Mutating a minibinder against a Microbacterium META domain protein

The target is a META domain-containing protein from Microbacterium, possibly just one domain of it.

Target sequence: MGLALAGCASGAGSEDDASSVVGTWQSSEANEPYLSFDDDGTFDGNDGCNGLSGQYEQDGDTVTVTFSASTLRGCEGVDTWLSELSTIEVGDASLEIYDSSGELLGSLARDD

Starting binder: SLFRKKFIEIVKKLIKELEENPNKEEAEFIIPDDLFDLFASKFQKGELPKEGGYIPPDFEVSISKKDNKIKIKVRRLPN

Predicted starting complex, target first:
């Protein structure tokens, strides 16, 4: 149980999950909207103003979400488009975020 | 829509309660059974009233669903 093995093997999410949504994805927009997906099927995030959380399911490169908690507060001048997410198409370096009508809302980049 | 009207009405009542009670940090409302399906359907899809400017900047509204109850809470934001 060497430290090198712990450092190498302590990471879940090995390279064979190249399309996995697990991790943090963010935008460089004002107030830096983001989503963070855990490997237990939950997510949390912020749309630049409001907190979002719930559960997700990934089927291939497509992710769907169900909200379990959200905040709503006024943030003047902030486009809170991320709170309208319904489905996500997962790419190697980015997520394409869609609403329930299938309209593209925006994208988020993998945060390291 | 009925959902939007009821949601905003509830939020405004909770905000008024906090404005009338300065030492109170939060107020909450449990959605009654006859409105539960409407609110659950909208909330699970993230279809909440985000626009209209009805929430002052010093308050935060939250909504959550747990144990077949839906709660709307308003809290005063710290400075």
């Amino acid at each position: 149980m060497g430290l090198a093995l712990a450092g190498c093997a302590s990471g879940a999410g090995s390279e064979d999950d190249a399309s996995s949504v697990v991790g943090t994805w963010q935008s460089s927009e004002a107030n830096e909207p983001y989503l963070s997906f855990d490997d237990d099927g939950t997510f949390d995030g912020n749309d630049g103003c409001n907190g979002l959380s719930g559960q997700y399911e990934q089927d291939g490169d497509t992710v769907t979400v169900t909200f379990s908690a959200s905040t709503l507060r006024g943030c003047e001048g902030v486009d809170t488009w991320l709170s309208e997410l319904s489905t996500i198409e997962v790419g190697d370096a980015s997520l394409e975020i869609y609403d329930s009508s299938g309209e593209l809302l925006g994208s988020l980049a993998r945060d390291d | 829509s009925l959902f939007r009207k009821k949601f905003i009405e509830i939020v405004k009542k909770l905000i008024k309660e906090l404005e009338e009670n300065p030492n109170k940090e939060e107020a909450e409302f449990i959605i009654p059974d006859d409105l539960f399906d409407l609110f659950a359907s909208k909330f699970q899809k993230g279809e909440l009233p985000k626009e209209g400017g009805y929430i002052p900047p010093d308050f935060e509204v939250s909504i959550s669903k747990k144990d077949n109850k839906i709660k709307i809470k308003v809290r005063r934001l710290p400075n």

All structures and binding outcomes here are computational predictions, and none has been measured in the lab.

Round 1 tried E47D, which scored below the starting design. The binder's E47, in a loop, had only grazed the target's S100. With the shorter aspartate the model could not place the binder confidently, a result that so marginal a contact does little to explain.

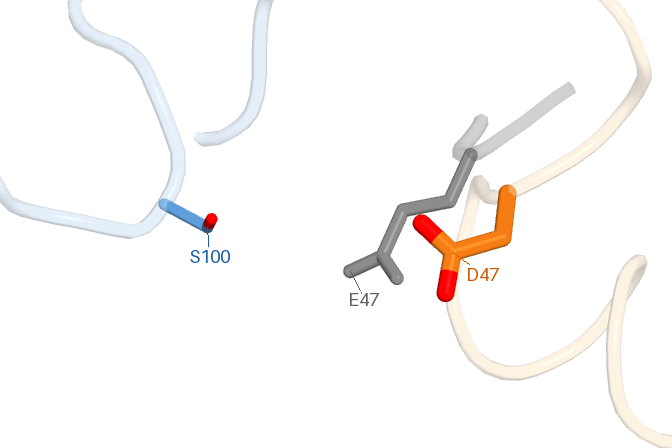
E47D near the target's S100, with the old side chain gray, the new one orange and target residues blue. These views use one predicted model apiece and draw its polar contacts as dashes; some don't hold up in repeat predictions, and the text doesn't count them.

In round 2, F7E+V61I scored far below the starting design. F7 in the binder's first helix and V61 in its second strand had both rested against the target's L72, and V61 also made a backbone hydrogen bond to it. The mutant had no reliable pose. Putting a charge beside a leucine was probably costly, though the bulkier isoleucine may have contributed.

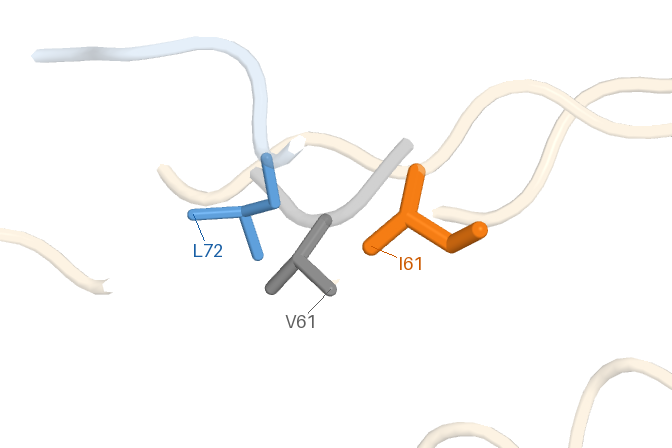
V61I beside the target's L72.

Round 3, G52K+P57T, gave a better predicted binder and became the working design. Neither loop position touched the target consistently before or after, and the binder's K50 lost its contact with the target's S83. Replacing glycine and proline may have changed the loop's preferred shape, but the contacts do not account for the gain.

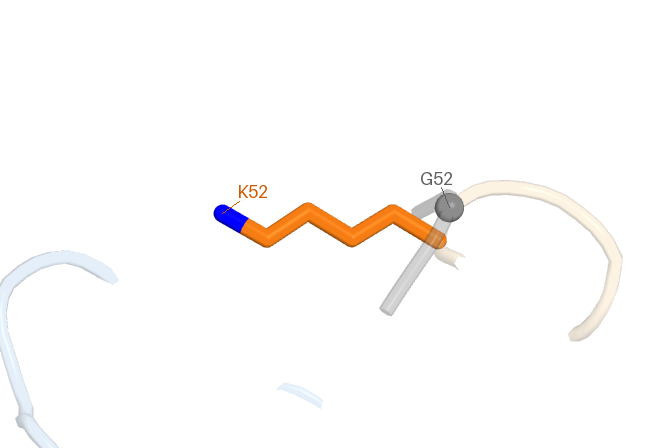
G52K, with no target residue close enough to draw.

F43Y+E60D, in round 4, was predicted to impair binding severely. F43 in the binder's second helix had lain against the target's F67, S68 and A69, while E60 in the second strand met the target's T71 and R73. No dependable pose remained. The added hydroxyl may have fitted poorly, or the shorter acid may have been the problem.

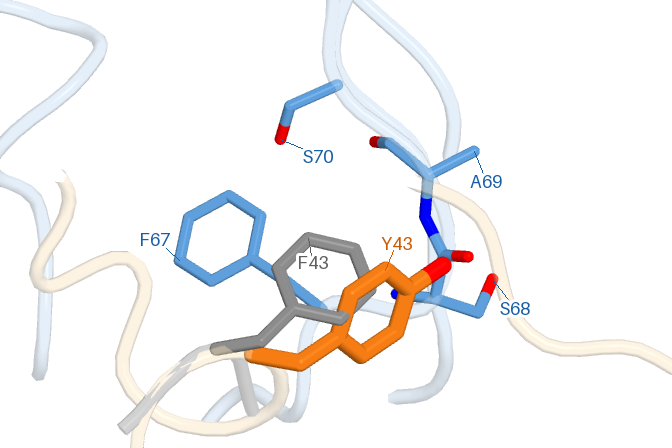
F43Y laid onto the earlier pose, with the target's F67, S68, A69 and S70.

Round 5 tested F43L, which scored far above the working design and replaced it. Leucine kept the contacts with the target's S68 and A69, though not with F67 in this model. Elsewhere, the binder's K50 gained a salt bridge to the target's E84, and its K52 reached the target's G74. A smaller nonpolar side chain may have let the binder settle more comfortably against the target's strand.

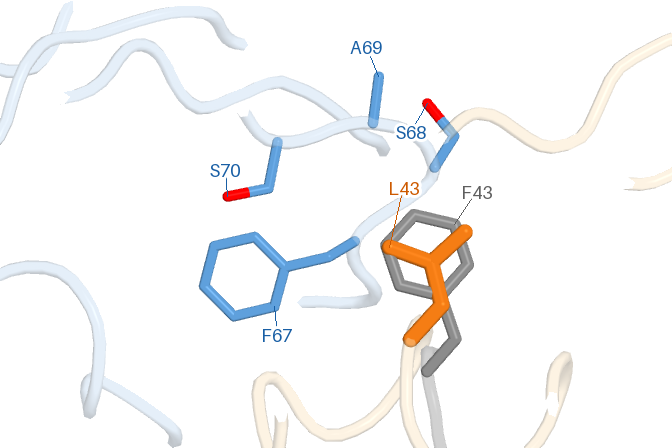
F43L with the target's F67, S68, A69 and S70.

With G46W+S62A, round 6 was predicted to improve binding, and both mutations joined the working design. The binder's loop glycine had only brushed the target's F67 and S83. Tryptophan spread across N50, L52, F67, S70, L72 and S83 of the target and hydrogen-bonded to S70. Meanwhile, binder position 62 went from resting on the target's T71 to skimming S70 and T71, and the binder's K52 lost a contact with L72. A large ring covering a partly hydrophobic patch is an appealing explanation, but neither mutation was tested alone.

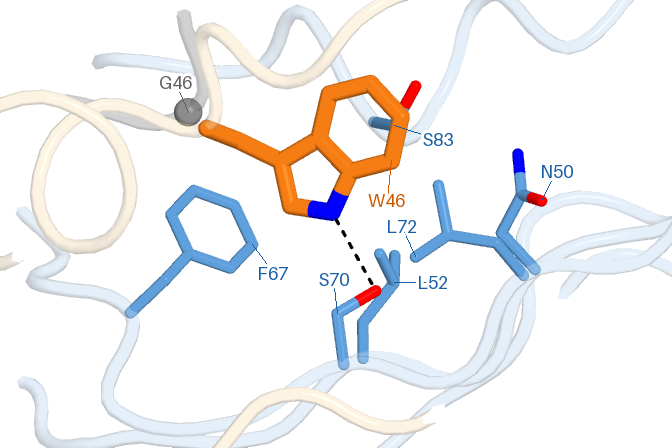
G46W among the target's N50, L52, F67, S70, L72 and S83.

Q44K made a much poorer predicted binder in round 7. Q44, in the binder's second helix, had leaned on the target's T66 and formed a backbone hydrogen bond with F67. Lysine held neither contact steadily, and the binder also lost its K50 salt bridge and its I55 contact with the target's L72. This spot may suit a neutral amide better than a long, charged side chain.

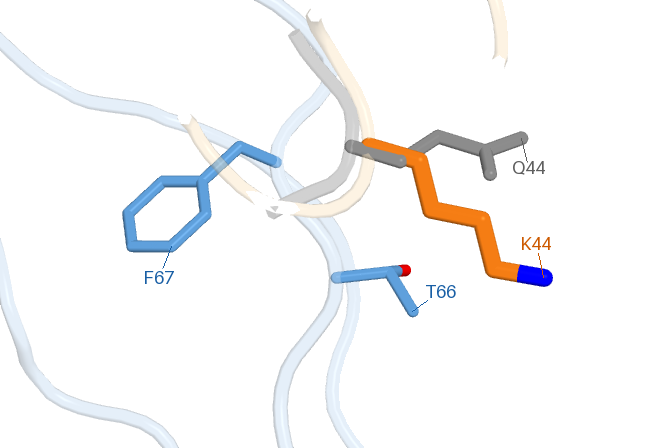
Q44K near the target's T66 and F67.

Round 8 combined E60D+V61G and scored far below the working design. D60 formed a salt bridge with the target's R73 in place of glutamate's packing on T71 and R73. G61 kept the backbone hydrogen bond to the target's L72 but had no side chain to cover it, and the binder's W46 and L48 came away from L72 too. Lost hydrophobic packing and a more flexible strand plausibly outweighed the new charge pair.

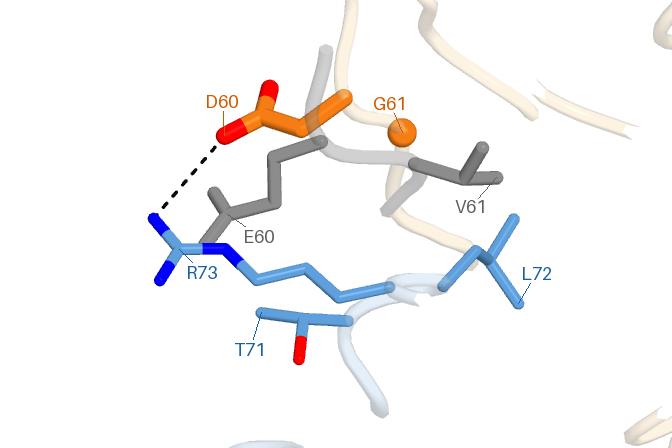
V61G and E60D with the target's T71, L72 and R73.

In round 9, K12R+I70V was predicted to weaken binding sharply. These positions, in the binder's first helix and third strand, had no consistent contact with the target in either design. The contacts offer no explanation, although even conservative swaps could disturb the binder's own fold.

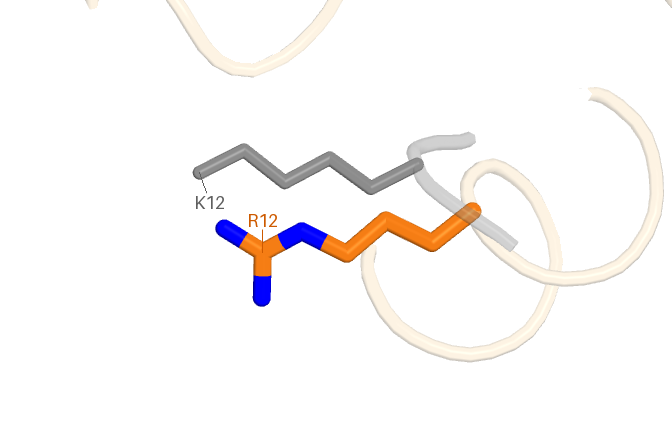
K12R, with no target residue within drawing range.

K65L, in round 10, gave a poorer predicted binder. This position in the binder's second strand kept its backbone hydrogen bond to the target's S68, and the binder's A62 even gained contact with T71. Leucine found no packing partner on the target, so it may simply have replaced a well-solvated side chain with an exposed greasy one.

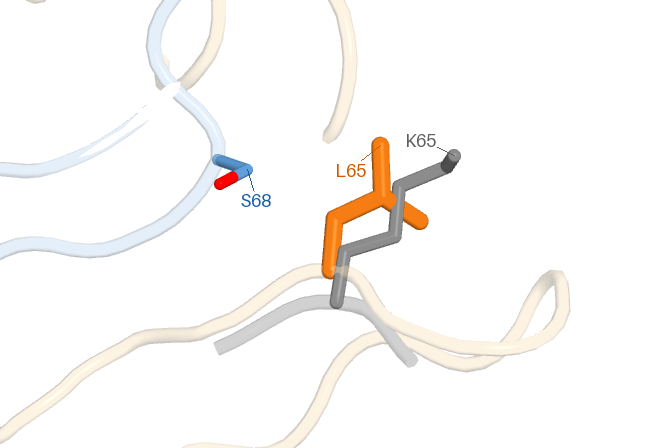
K65L next to the target's S68.

Round 11 introduced A62L, which scored far below the working design. Like alanine, leucine only skimmed the target's S70 and T71, and the binder's Q44 lost its packing on T66. The extra bulk added no contact and may have unsettled the alignment of the paired strands.

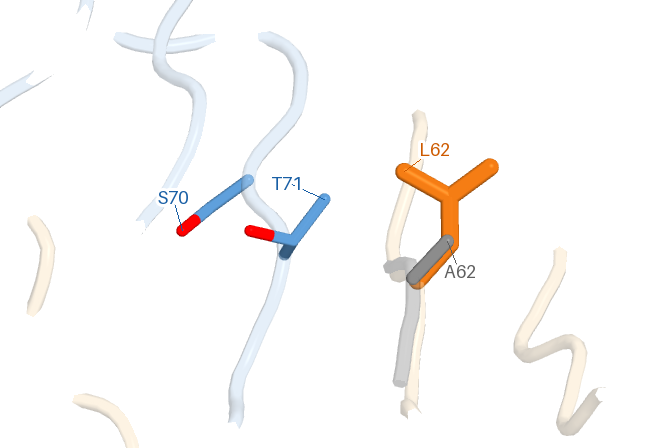
A62L beside the target's S70 and T71.

L48N was predicted to impair binding greatly in round 12. The binder's loop residue L48 had sat against the target's L72, and with asparagine the model found no trustworthy pose. A polar amide of similar size is probably a poor substitute in a leucine-to-leucine contact.

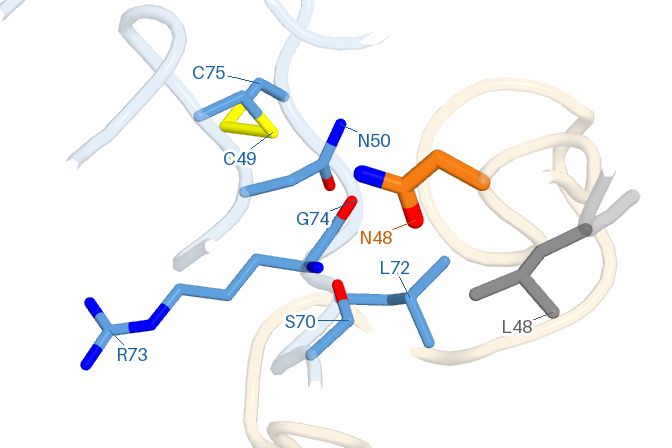
L48N laid onto the earlier pose, with the target's C49, N50, S70, L72, R73, G74 and C75.

Round 13, Q44K+I70V, produced a much poorer predicted binder. K44 again lacked glutamine's contacts with the target's T66 and F67, and position 70 stayed off the interface. The binder's W46 left the target's L52 and took over S68 and A69 from the binder's L43, while K52 picked up the target's L72. This suggests a shifted fit, and Q44K alone had already caused a large drop.

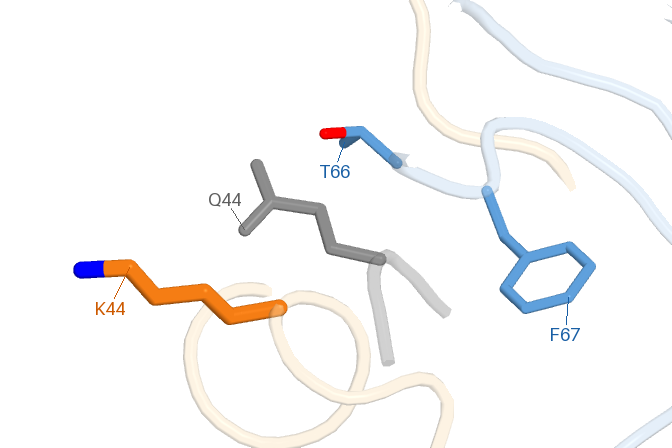
Q44K with the target's T66 and F67.

In round 14, I15V+Q44K scored far below the working design. Neither residue at position 15, in the binder's first helix, made steady contact with the target, and K44 once more lost hold of the target's T66 and F67. Trimming the isoleucine did not offset the lysine.

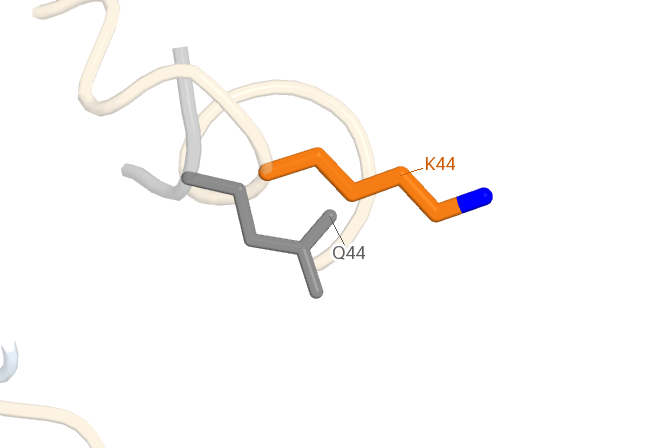
Q44K with the old binder laid onto the new pose and no target residue near enough to draw.

Q44K+Y54F, in round 15, was also a far poorer predicted binder. Here K44 kept both the packing on the target's T66 and the backbone bond to F67, so losing them cannot fully explain the results with lysine. The binder's loop residue 54 lost its faint touch on the target's L72, and W46 and I55 also left L72, while K52 reached it and A62 met the target's T71. Lysine may disturb how the binder sits even when its own contacts survive.

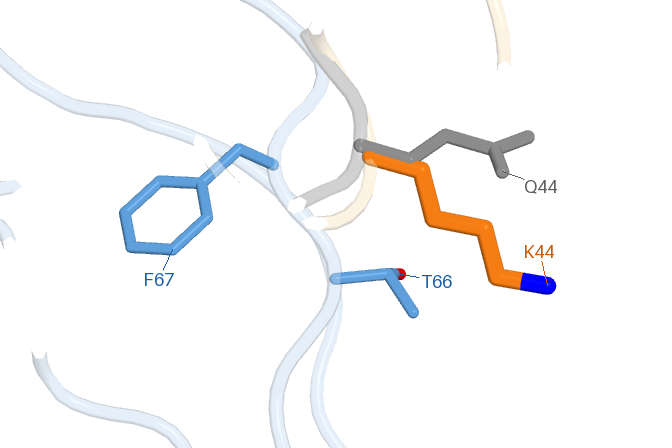
Q44K alongside the target's T66 and F67.

Round 16 tried K71I, which scored below the working design. Neither side chain at this position in the binder's third strand engaged the target consistently, leaving the drop unexplained by contacts.

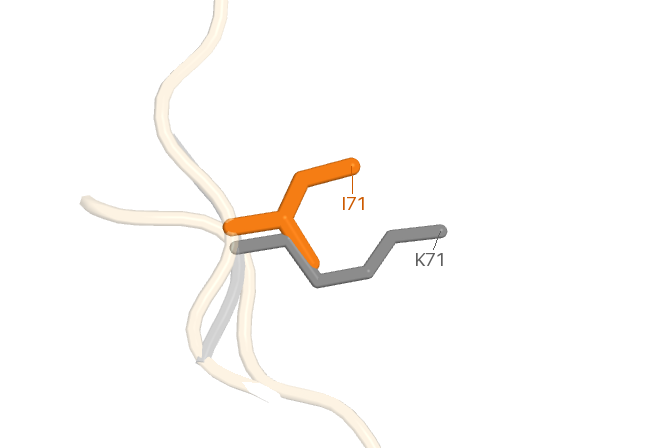
K71I, with no target residue close enough to show.

The best design was the one from round 6, carrying F43L+G46W+G52K+P57T+S62A. It scored far above the start, and its interface was predicted with confidence.

Final binder: SLFRKKFIEIVKKLIKELEENPNKEEAEFIIPDDLFDLFASKLQKWELPKEKGYIPTDFEVAISKKDNKIKIKVRRLPN

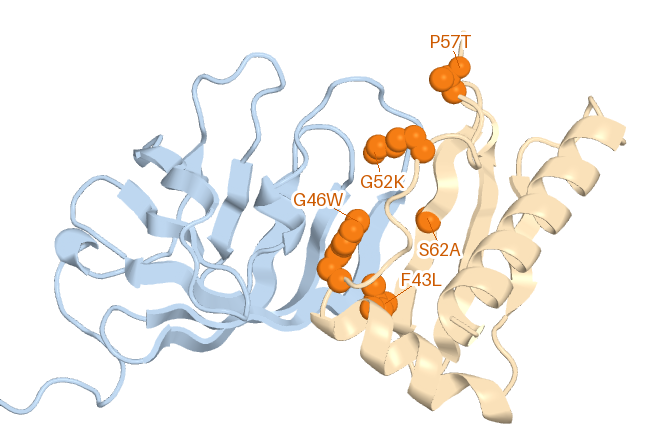
The final complex, with the target pale blue, the binder pale orange and side chains that differ from the start as orange spheres.

For this target, the predictions favor a binder that pairs a strand with the target's strand and surrounds its L72 with nonpolar side chains. The binder's V61, I63 and K65 make backbone hydrogen bonds to the target's L72, S70 and S68, with E60 resting on T71 and R73. The binder's F7, W46, L48, I55 and V61 cover L72, and W46 also spans the neighboring patch and hydrogen-bonds to the target's S70.

Elsewhere on the binder, the models prefer leucine to phenylalanine at 43, where it meets the target's F67, S68 and A69 in the final complex. They also favor neutral glutamine at 44 and a small residue at 62, and they place K50 in a salt bridge with the target's E84. The predictions argue against polar replacements around the target's L72, stripping the side chain from binder position 61, lysine at 44, bulk at 62 and swapping the lysines at 65 or 71 for hydrophobic residues. Even mild mutations away from the interface could lower predicted binding, so those positions deserve care too.